# Substitutions in a nanobody designed against a YCII-related domain

The target was a YCII-related domain-containing protein from Hyphomicrobiales, and the sequence used may represent a single domain of it.

Target sequence: MITYFVVQSFTLGSRGAFIADDPVPATGAEHARRLAEKLAANKAGVIAFSRSGDQATGEFEDATVLFISGDLPTEVEEAIAA

The binder was a 124-residue nanobody (VHH).

Starting design: QVQLQQSGGGLVQAGGSLRLSCAASGRTSGIKNMGWFRQAPGKEREFVGGIRLRSGSTTYADSVRGRFTISRDDAKATVYLQMNSLKPEDTAVYYCATRELEMSPRGIRFTPIWGQGTQVTVSS

Predicted starting complex, target first:
Amino acid sequence: MITYFVVQSFTLGSRGAFIADDPVPATGAEHARRLAEKLAANKAGVIAFSRSGDQATGEFEDATVLFISGDLPTEVEEAIAA
Amino acid sequence: QVQLQQSGGGLVQAGGSLRLSCAASGRTSGIKNMGWFRQAPGKEREFVGGIRLRSGSTTYADSVRGRFTISRDDAKATVYLQMNSLKPEDTAVYYCATRELEMSPRGIRFTPIWGQGTQVTVSS
Repeated sequence: MITYFVVQSFTLGSRGAFIADDPVPATGAEHARRLAEKLAANKAGVIAFSRSGDQATGEFEDATVLFISGDLPTEVEEAIAA
Repeated sequence: QVQLQQSGGGLVQAGGSLRLSCAASGRTSGIKNMGWFRQAPGKEREFVGGIRLRSGSTTYADSVRGRFTISRDDAKATVYLQMNSLKPEDTAVYYCATRELEMSPRGIRFTPIWGQGTQVTVSS
């Protein structure tokens, strides 16, 4: 069983479309939250999430949302609302 | 992966109606919404309308509001565009499209998926 933590930020392009920045791995939930909060100052939207699963089988649980700020692409909003 | 197969379309007189279909196949569990777009000759592709697949909530461009209706058939994984009161300016190639979402150690990724397009021609 492993858990990974990722911070994903988005920038608005010149035509208003979201552009996904390079994702940033984090070492834990607190680190992910702090990094996401820092990025939120100059990004259109930021989400920090984690997933836990079994590396041997490749089976992972649904993502756990750790932090959200700003505006996110609609598909992302729908995925986390479910 | 997901594939979108379109059907419907053709030639119709102004004031007439057509229904376009967009059938999704493959790994459809990652699709959260479906959009309809159109492109007339010499113009940029424009949004026509969309549907959020979980809620059924729809949105429409102002130019088609009240005339076009998006619906779905859950059993067939198919989304429809019902076009009523057609006008010559509705003449275009119509596309359905979605984005496949993945959340992974590589972050959140979107893969755009487009249908093959279908011609709609409205004669005056």

Residues were numbered sequentially along each chain, not by an antibody scheme. The target site combined strand residues, including Tyr4, Gln8, Phe10, Phe49 and Arg51, with Pro73 and an adjoining acidic helix bearing Glu75, Val76, Glu78 and Ala79. All structures and binding outcomes described here were computed, not measured. Every substitution was in the binder, and each mutant was made from, and compared with, the best design so far.

## 1. Arg52His and Arg99Ser

Arg52 in CDR2 and Arg99 in CDR3 formed salt bridges with target Glu78 and Glu75, respectively. The double mutant was a poorer predicted binder and was dropped. It could not be placed reliably on the target. Removing positive charge opposite the acidic helix probably hurt, although the two effects could not be separated here.

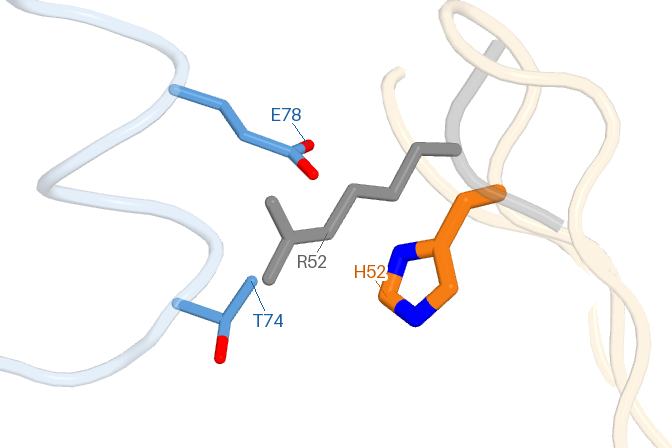
Arg52His is shown near target Thr74 and Glu78, with the old side chain gray, the new one orange and target residues blue. The close-ups each come from a single predicted structure, whose polar contacts are dashed; some don't hold up in repeat predictions, and the text doesn't count them.

## 2. Gly107Leu

Gly107 in CDR3 only grazed target Val6, Gln8, Pro23 and Phe49. The calculation disfavored leucine, so glycine stayed. No dependable binding mode emerged, suggesting that there was little room for a side chain or that the loop needed glycine's backbone freedom.

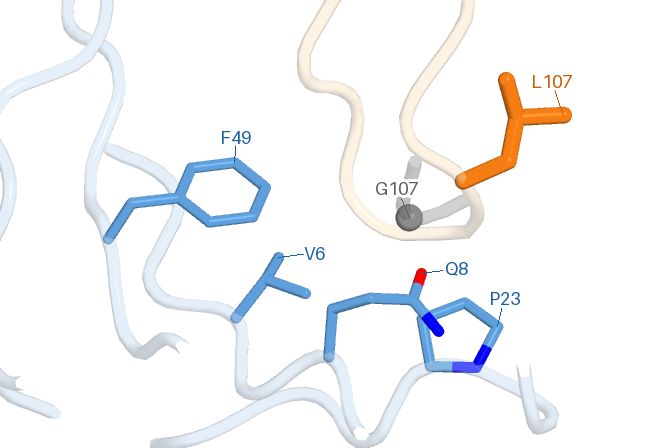
Gly107Leu is shown with target Val6, Gln8, Pro23 and Phe49.

## 3. Leu101Lys and Ile108Leu

In CDR3, Leu101 rested on target Val76, while Ile108 made a backbone hydrogen bond to target Gln8 and packed against Gln8, Phe10, Phe49 and Val76. The pair was predicted to weaken binding and was discarded. The mutant's placement was uncertain. Either a charge beside a nonpolar patch or altered branching at position 108 could have disturbed the fit.

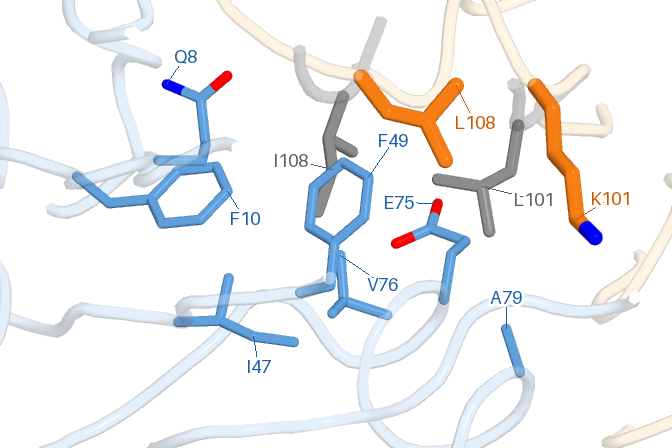
Leu101Lys and Ile108Leu are overlaid on the earlier design's pose, near target Gln8, Phe10, Phe49 and Val76.

## 4. Pro105Tyr

Pro105 in CDR3 lay against target Tyr4. The mutant was predicted to bind better and became the best design so far. Tyr105 kept that packing and added a backbone hydrogen bond to Tyr4, while binder Arg54 gained a salt bridge with target Glu78. Unlike proline, tyrosine has a backbone NH, which may have helped the loop pair with the target strand.

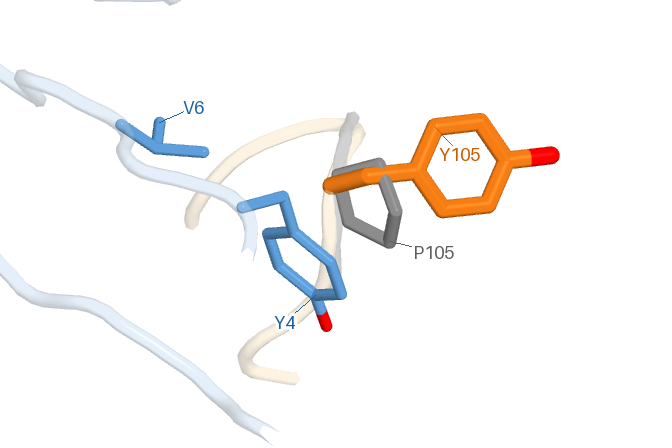
Pro105Tyr is shown with target Tyr4 and Val6.

## 5. Met103Phe

Met103 in CDR3 contacted target Phe49 and hydrogen-bonded through its backbone to target Arg51. Predicted binding was essentially unchanged, and methionine was retained. Phe103 kept both interactions and also reached target Ala63 and Ala79. However, binder Arg52 and Arg54 lost their salt bridges with target Glu78, perhaps offsetting the extra packing.

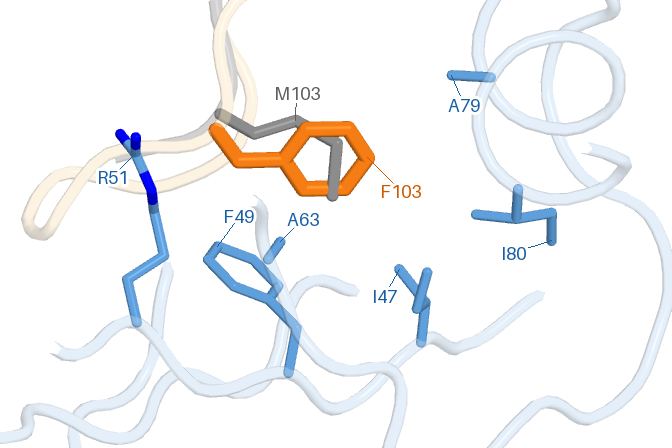
Met103Phe is shown with target Phe49, Arg51, Ala63 and Ala79.

## 6. Lys32Tyr

Lys32 in CDR1 lay along target Glu75, Glu78 and Ala79 without forming a salt bridge. The mutant was a far better predicted binder and was carried forward. Tyr32 touched the same residues, but its broad, rigid ring probably covered the helix more effectively. Binder Arg52 also gained a salt bridge with target Glu77, and binder Arg54 exchanged its salt bridge with target Glu78 for a backbone hydrogen bond.

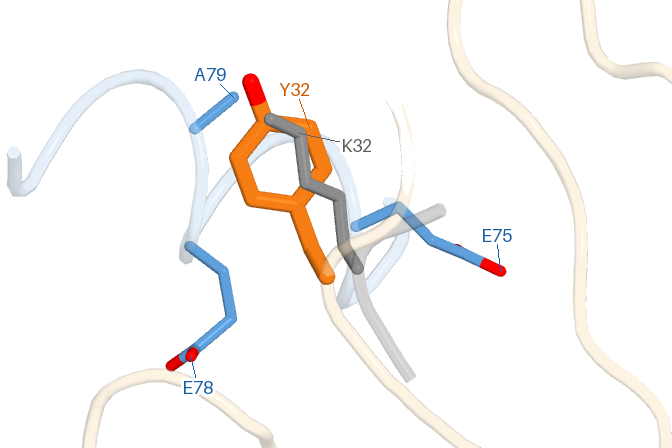
Lys32Tyr is shown with target Glu75, Glu78 and Ala79.

## 7. Tyr32Ser and Leu101Tyr

Tyr32 covered target Glu75, Glu78 and Ala79, and Leu101 contacted target Glu75 and Val76. The double mutant was far inferior by the score and was rejected. Ser32 no longer reached Ala79, while Tyr101 touched Ala79 in place of Val76. Binder Asn33, Arg52 and Arg54 also lost helix contacts. An aromatic ring at 101 apparently could not stand in for one at 32, though neither substitution could be blamed individually.

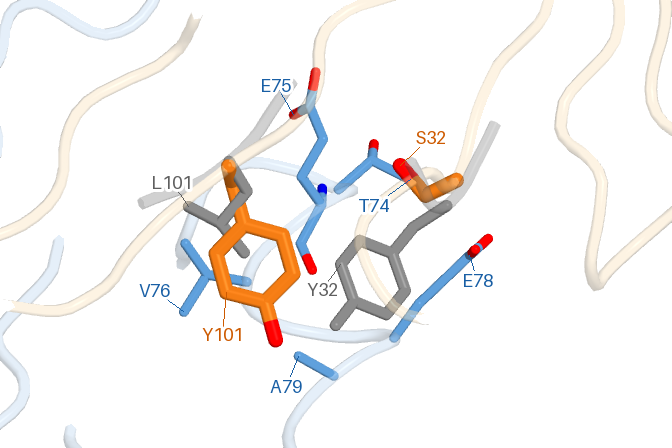
Tyr32Ser and Leu101Tyr are shown with target Glu75, Val76, Glu78 and Ala79.

## 8. Ile108Val

Ile108 packed among target Gln8, Phe10, Phe49 and Val76. The calculation was indifferent to valine, and isoleucine remained. Val108 preserved the backbone hydrogen bond to Gln8 and the packing on Gln8 and Phe10, but fell short of Phe49 and Val76. Those more distant contacts therefore seemed dispensable.

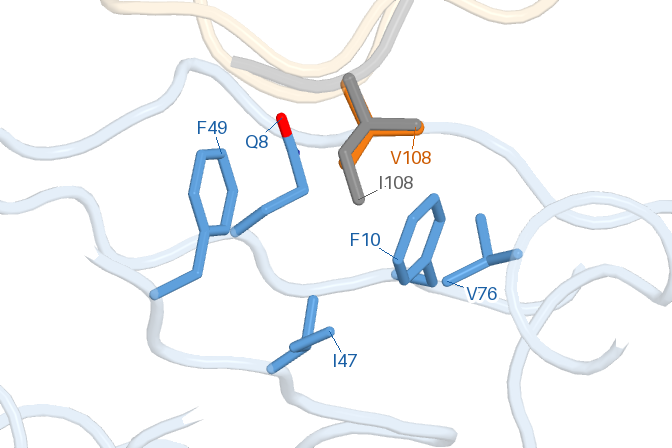
Ile108Val is shown with target Gln8, Phe10, Phe49 and Val76.

## 9. Tyr105Trp

Tyr105 engaged target Tyr4 through packing and a backbone hydrogen bond. The mutant was predicted to bind about equally well and was not adopted. Trp105 reproduced both interactions, suggesting that the backbone bond mattered more than the choice of ring.

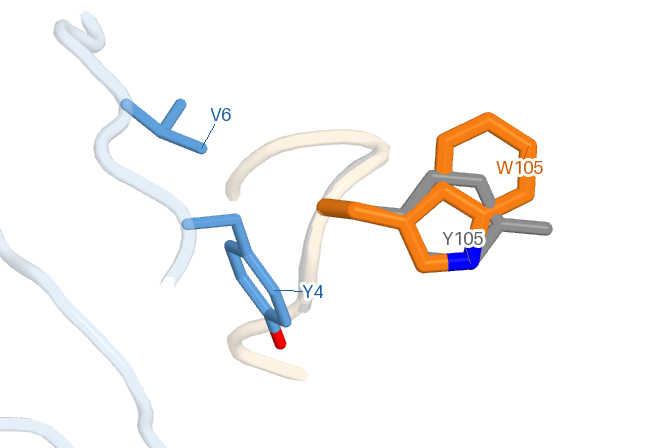
Tyr105Trp is shown with target Tyr4 and Val6.

## 10. Tyr32Ala

The Tyr32 ring rested on target Glu75, Glu78 and Ala79. Alanine was disfavored by the calculation and was not kept. Ala32 touched target Thr74, Glu75 and Glu78 but not Ala79. Binder Asn33 and Arg52 lost helix contacts, although binder Arg54 regained its salt bridge with Glu78. A methyl group presumably could not replace the ring's surface.

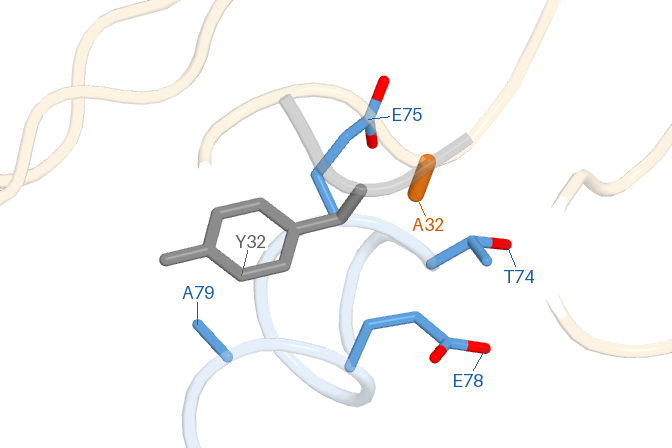
Tyr32Ala is shown with target Thr74, Glu75, Glu78 and Ala79.

## 11. Tyr32Asn

Asparagine was introduced where Tyr32 met the same three helix residues. This was predicted to weaken binding greatly, so tyrosine stayed. Asn32 formed a hydrogen bond to the backbone of target Glu75 but lost the packing, and binder Asn33 and Arg52 again lost contacts. The polar bond appeared to be a poor exchange for aromatic coverage.

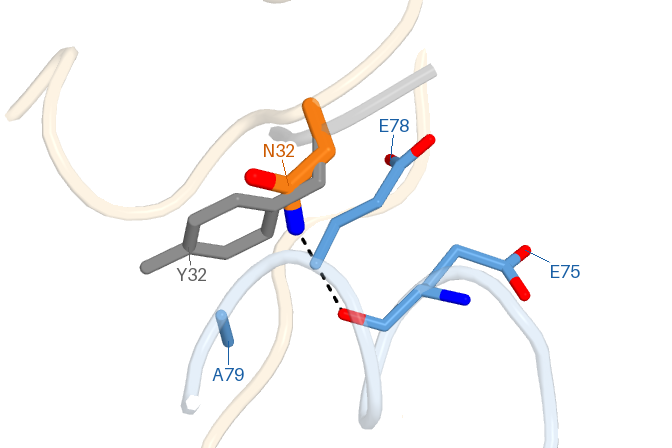
Tyr32Asn is shown with target Glu75, Glu78 and Ala79.

## 12. Tyr32Val

Valine replaced Tyr32 opposite target Glu75, Glu78 and Ala79. The mutant was a much poorer predicted binder and was set aside. Val32 still touched all three residues and CDR3 gained some packing, but binder Asn33 and Arg52 lost helix contacts. Nonpolar character alone thus seemed insufficient. The contacts did not clearly explain why valine cost more than alanine.

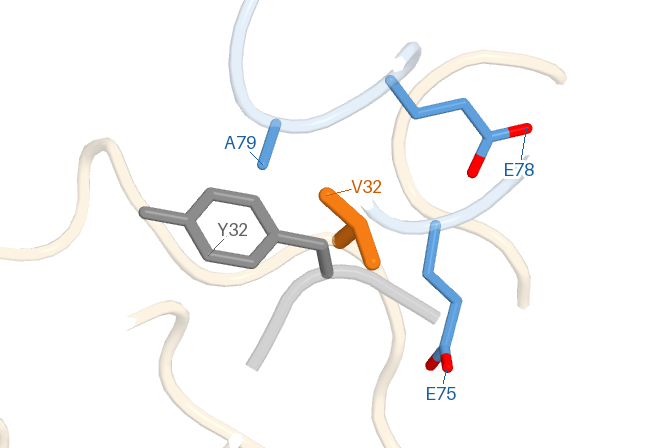
Tyr32Val is shown with target Glu75, Glu78 and Ala79.

## 13. Arg99Asp and Ser104Asn

Arg99 packed against target Glu75 and formed a salt bridge with it, whereas Ser104 in CDR3 only brushed target Tyr4, Val6 and Phe49. The mutant was inferior by the score and was dropped. Asp99 made no persistent target contact, Asn104 remained peripheral, and binder Arg52 and Arg54 lost helix interactions. Repulsion between Asp99 and Glu75 was a plausible cause, but was not tested in isolation.

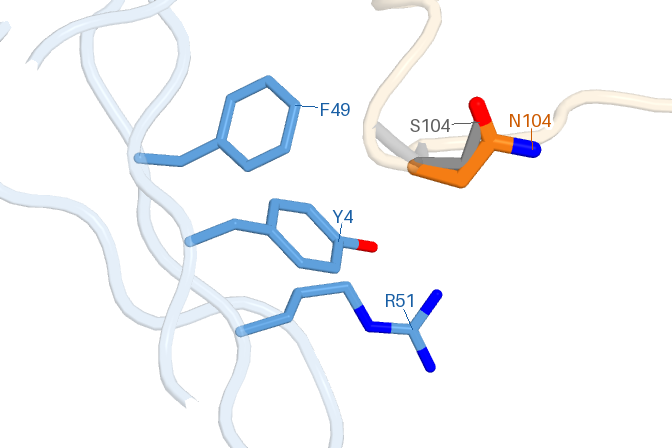
Ser104Asn is shown with target Tyr4, Phe49 and Arg51.

## 14. Ser104Ala and Phe110Leu

Ser104 made only glancing contact with the target strands, and Phe110 in CDR3 packed against target Pro73 and Glu75. Together the substitutions were predicted to strengthen binding, and both were carried forward. Ala104 remained marginal, and Leu110 kept the same partners. The binder lost the Arg52 salt bridge to target Glu77 and the Arg54 backbone bond to target Glu78. These contacts did not explain the gain, and neither substitution could be credited alone.

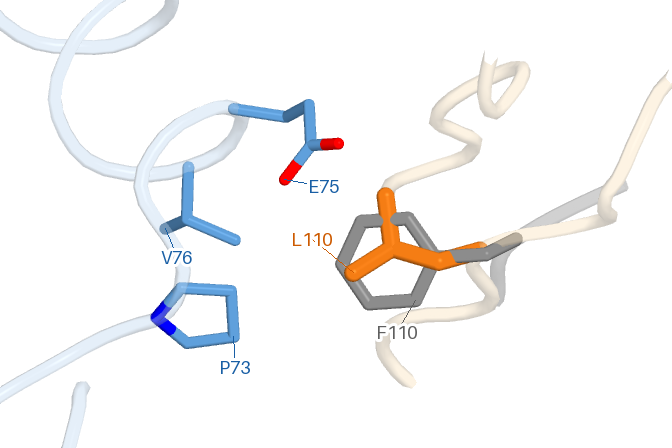
Phe110Leu is shown with target Pro73, Glu75 and Val76.

## 15. Leu110Asn

Leu110 sat against target Pro73 and Glu75. With asparagine, the design was predicted to bind far worse, and leucine was retained. No reliable complex was obtained. Asparagine is close to leucine in size but polar, so this patch probably required a hydrophobic partner.

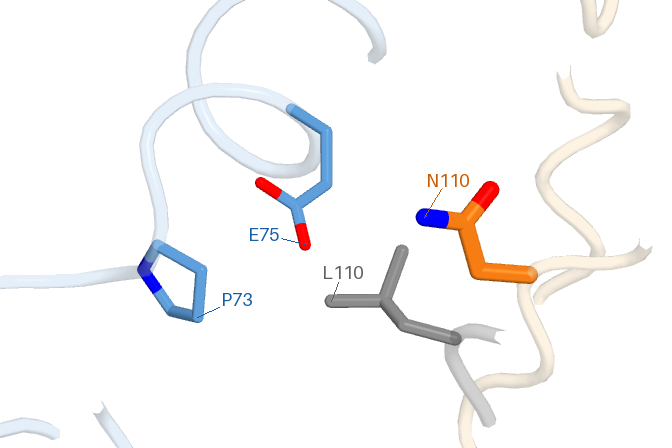
Leu110Asn is shown with target Pro73 and Glu75.

## 16. Arg52Asn

Arg52 formed a salt bridge with target Glu78. The mutant was comparable by the score, and arginine stayed. Asn52 hydrogen-bonded to Glu78 while binder Arg54 took up a salt bridge with it. The neighboring arginine may have compensated, making the charge at 52 replaceable.

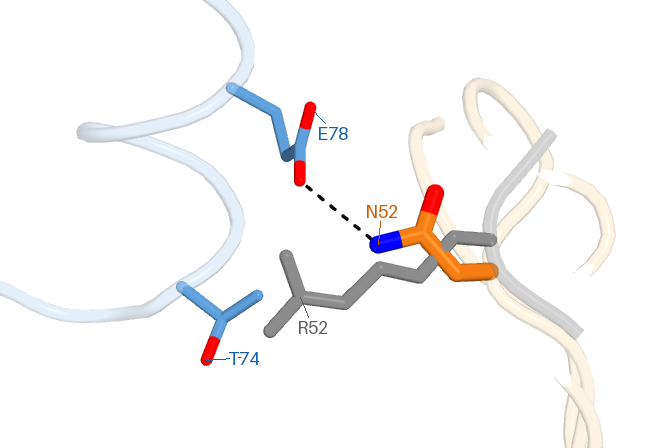
Arg52Asn is shown with target Thr74 and Glu78.

## 17. Tyr32Asn and Gly107Glu

Tyr32 lay on the target helix, and Gly107 lightly contacted target Val6, Gln8, Pro23 and Phe49. The calculation strongly disfavored the pair, which was discarded. The binder could not be positioned with confidence. Tyr32Asn had already been costly alone in mutant 11, so any further penalty from crowding or charge at 107 remained uncertain.

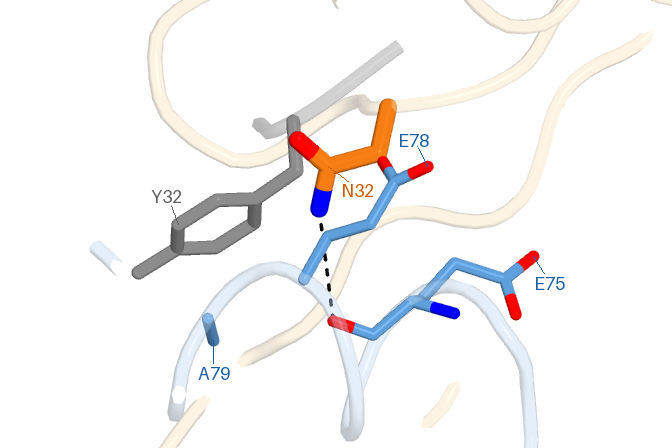
Tyr32Asn is shown with target Glu75, Glu78 and Ala79.

## 18. Arg99Ser

Arg99 contributed both packing and a salt bridge to target Glu75. The mutant was a far poorer predicted binder and was rejected. Ser99 still touched Glu75, but the salt bridge disappeared, as did the packing of binder Tyr32 and Leu101 on that residue. Arg99 probably anchored this cluster, consistent with mutants 1 and 13.

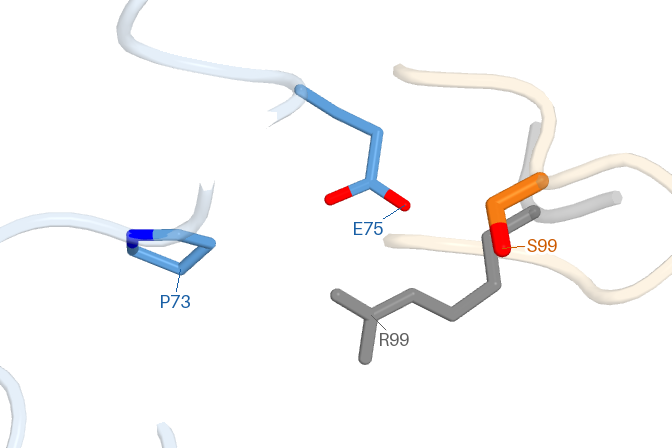
Arg99Ser is shown with target Pro73 and Glu75.

## The best design and what the predictions favor

Mutant 14 was the best design overall, carrying Lys32Tyr, Ser104Ala, Pro105Tyr and Phe110Leu. It was predicted to bind far better than the starting design, and its interface was modelled with confidence.

Final design: QVQLQQSGGGLVQAGGSLRLSCAASGRTSGIYNMGWFRQAPGKEREFVGGIRLRSGSTTYADSVRGRFTISRDDAKATVYLQMNSLKPEDTAVYYCATRELEMAYRGIRLTPIWGQGTQVTVSS

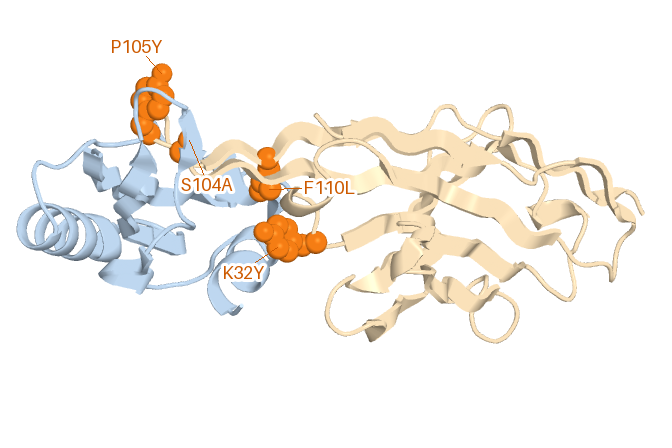
The final complex is shown with the target pale blue, the binder pale orange and side chains that differ from the start as orange spheres.

At the target's acidic helix, the predictions favored a broad aromatic ring at binder position 32, arginine at 99 to pair with target Glu75, and a hydrophobic residue at 110 against target Pro73. Binder Asn33 and Leu101 also contacted Glu75, while position 52 accepted either arginine or asparagine opposite target Glu78.

Along the target's strands, the predictions favored backbone hydrogen bonds from binder positions 103, 105 and 108 to target Arg51, Tyr4 and Gln8, respectively. The side chains had some latitude: methionine or phenylalanine at 103, tyrosine or tryptophan at 105, and isoleucine or valine at 108. Alanine at 104 was supported only together with leucine at 110. The calculations argued against small or branched side chains at 32, loss of the positive charge at 99, proline at 105, bulk in place of Gly107, and a polar residue at 110.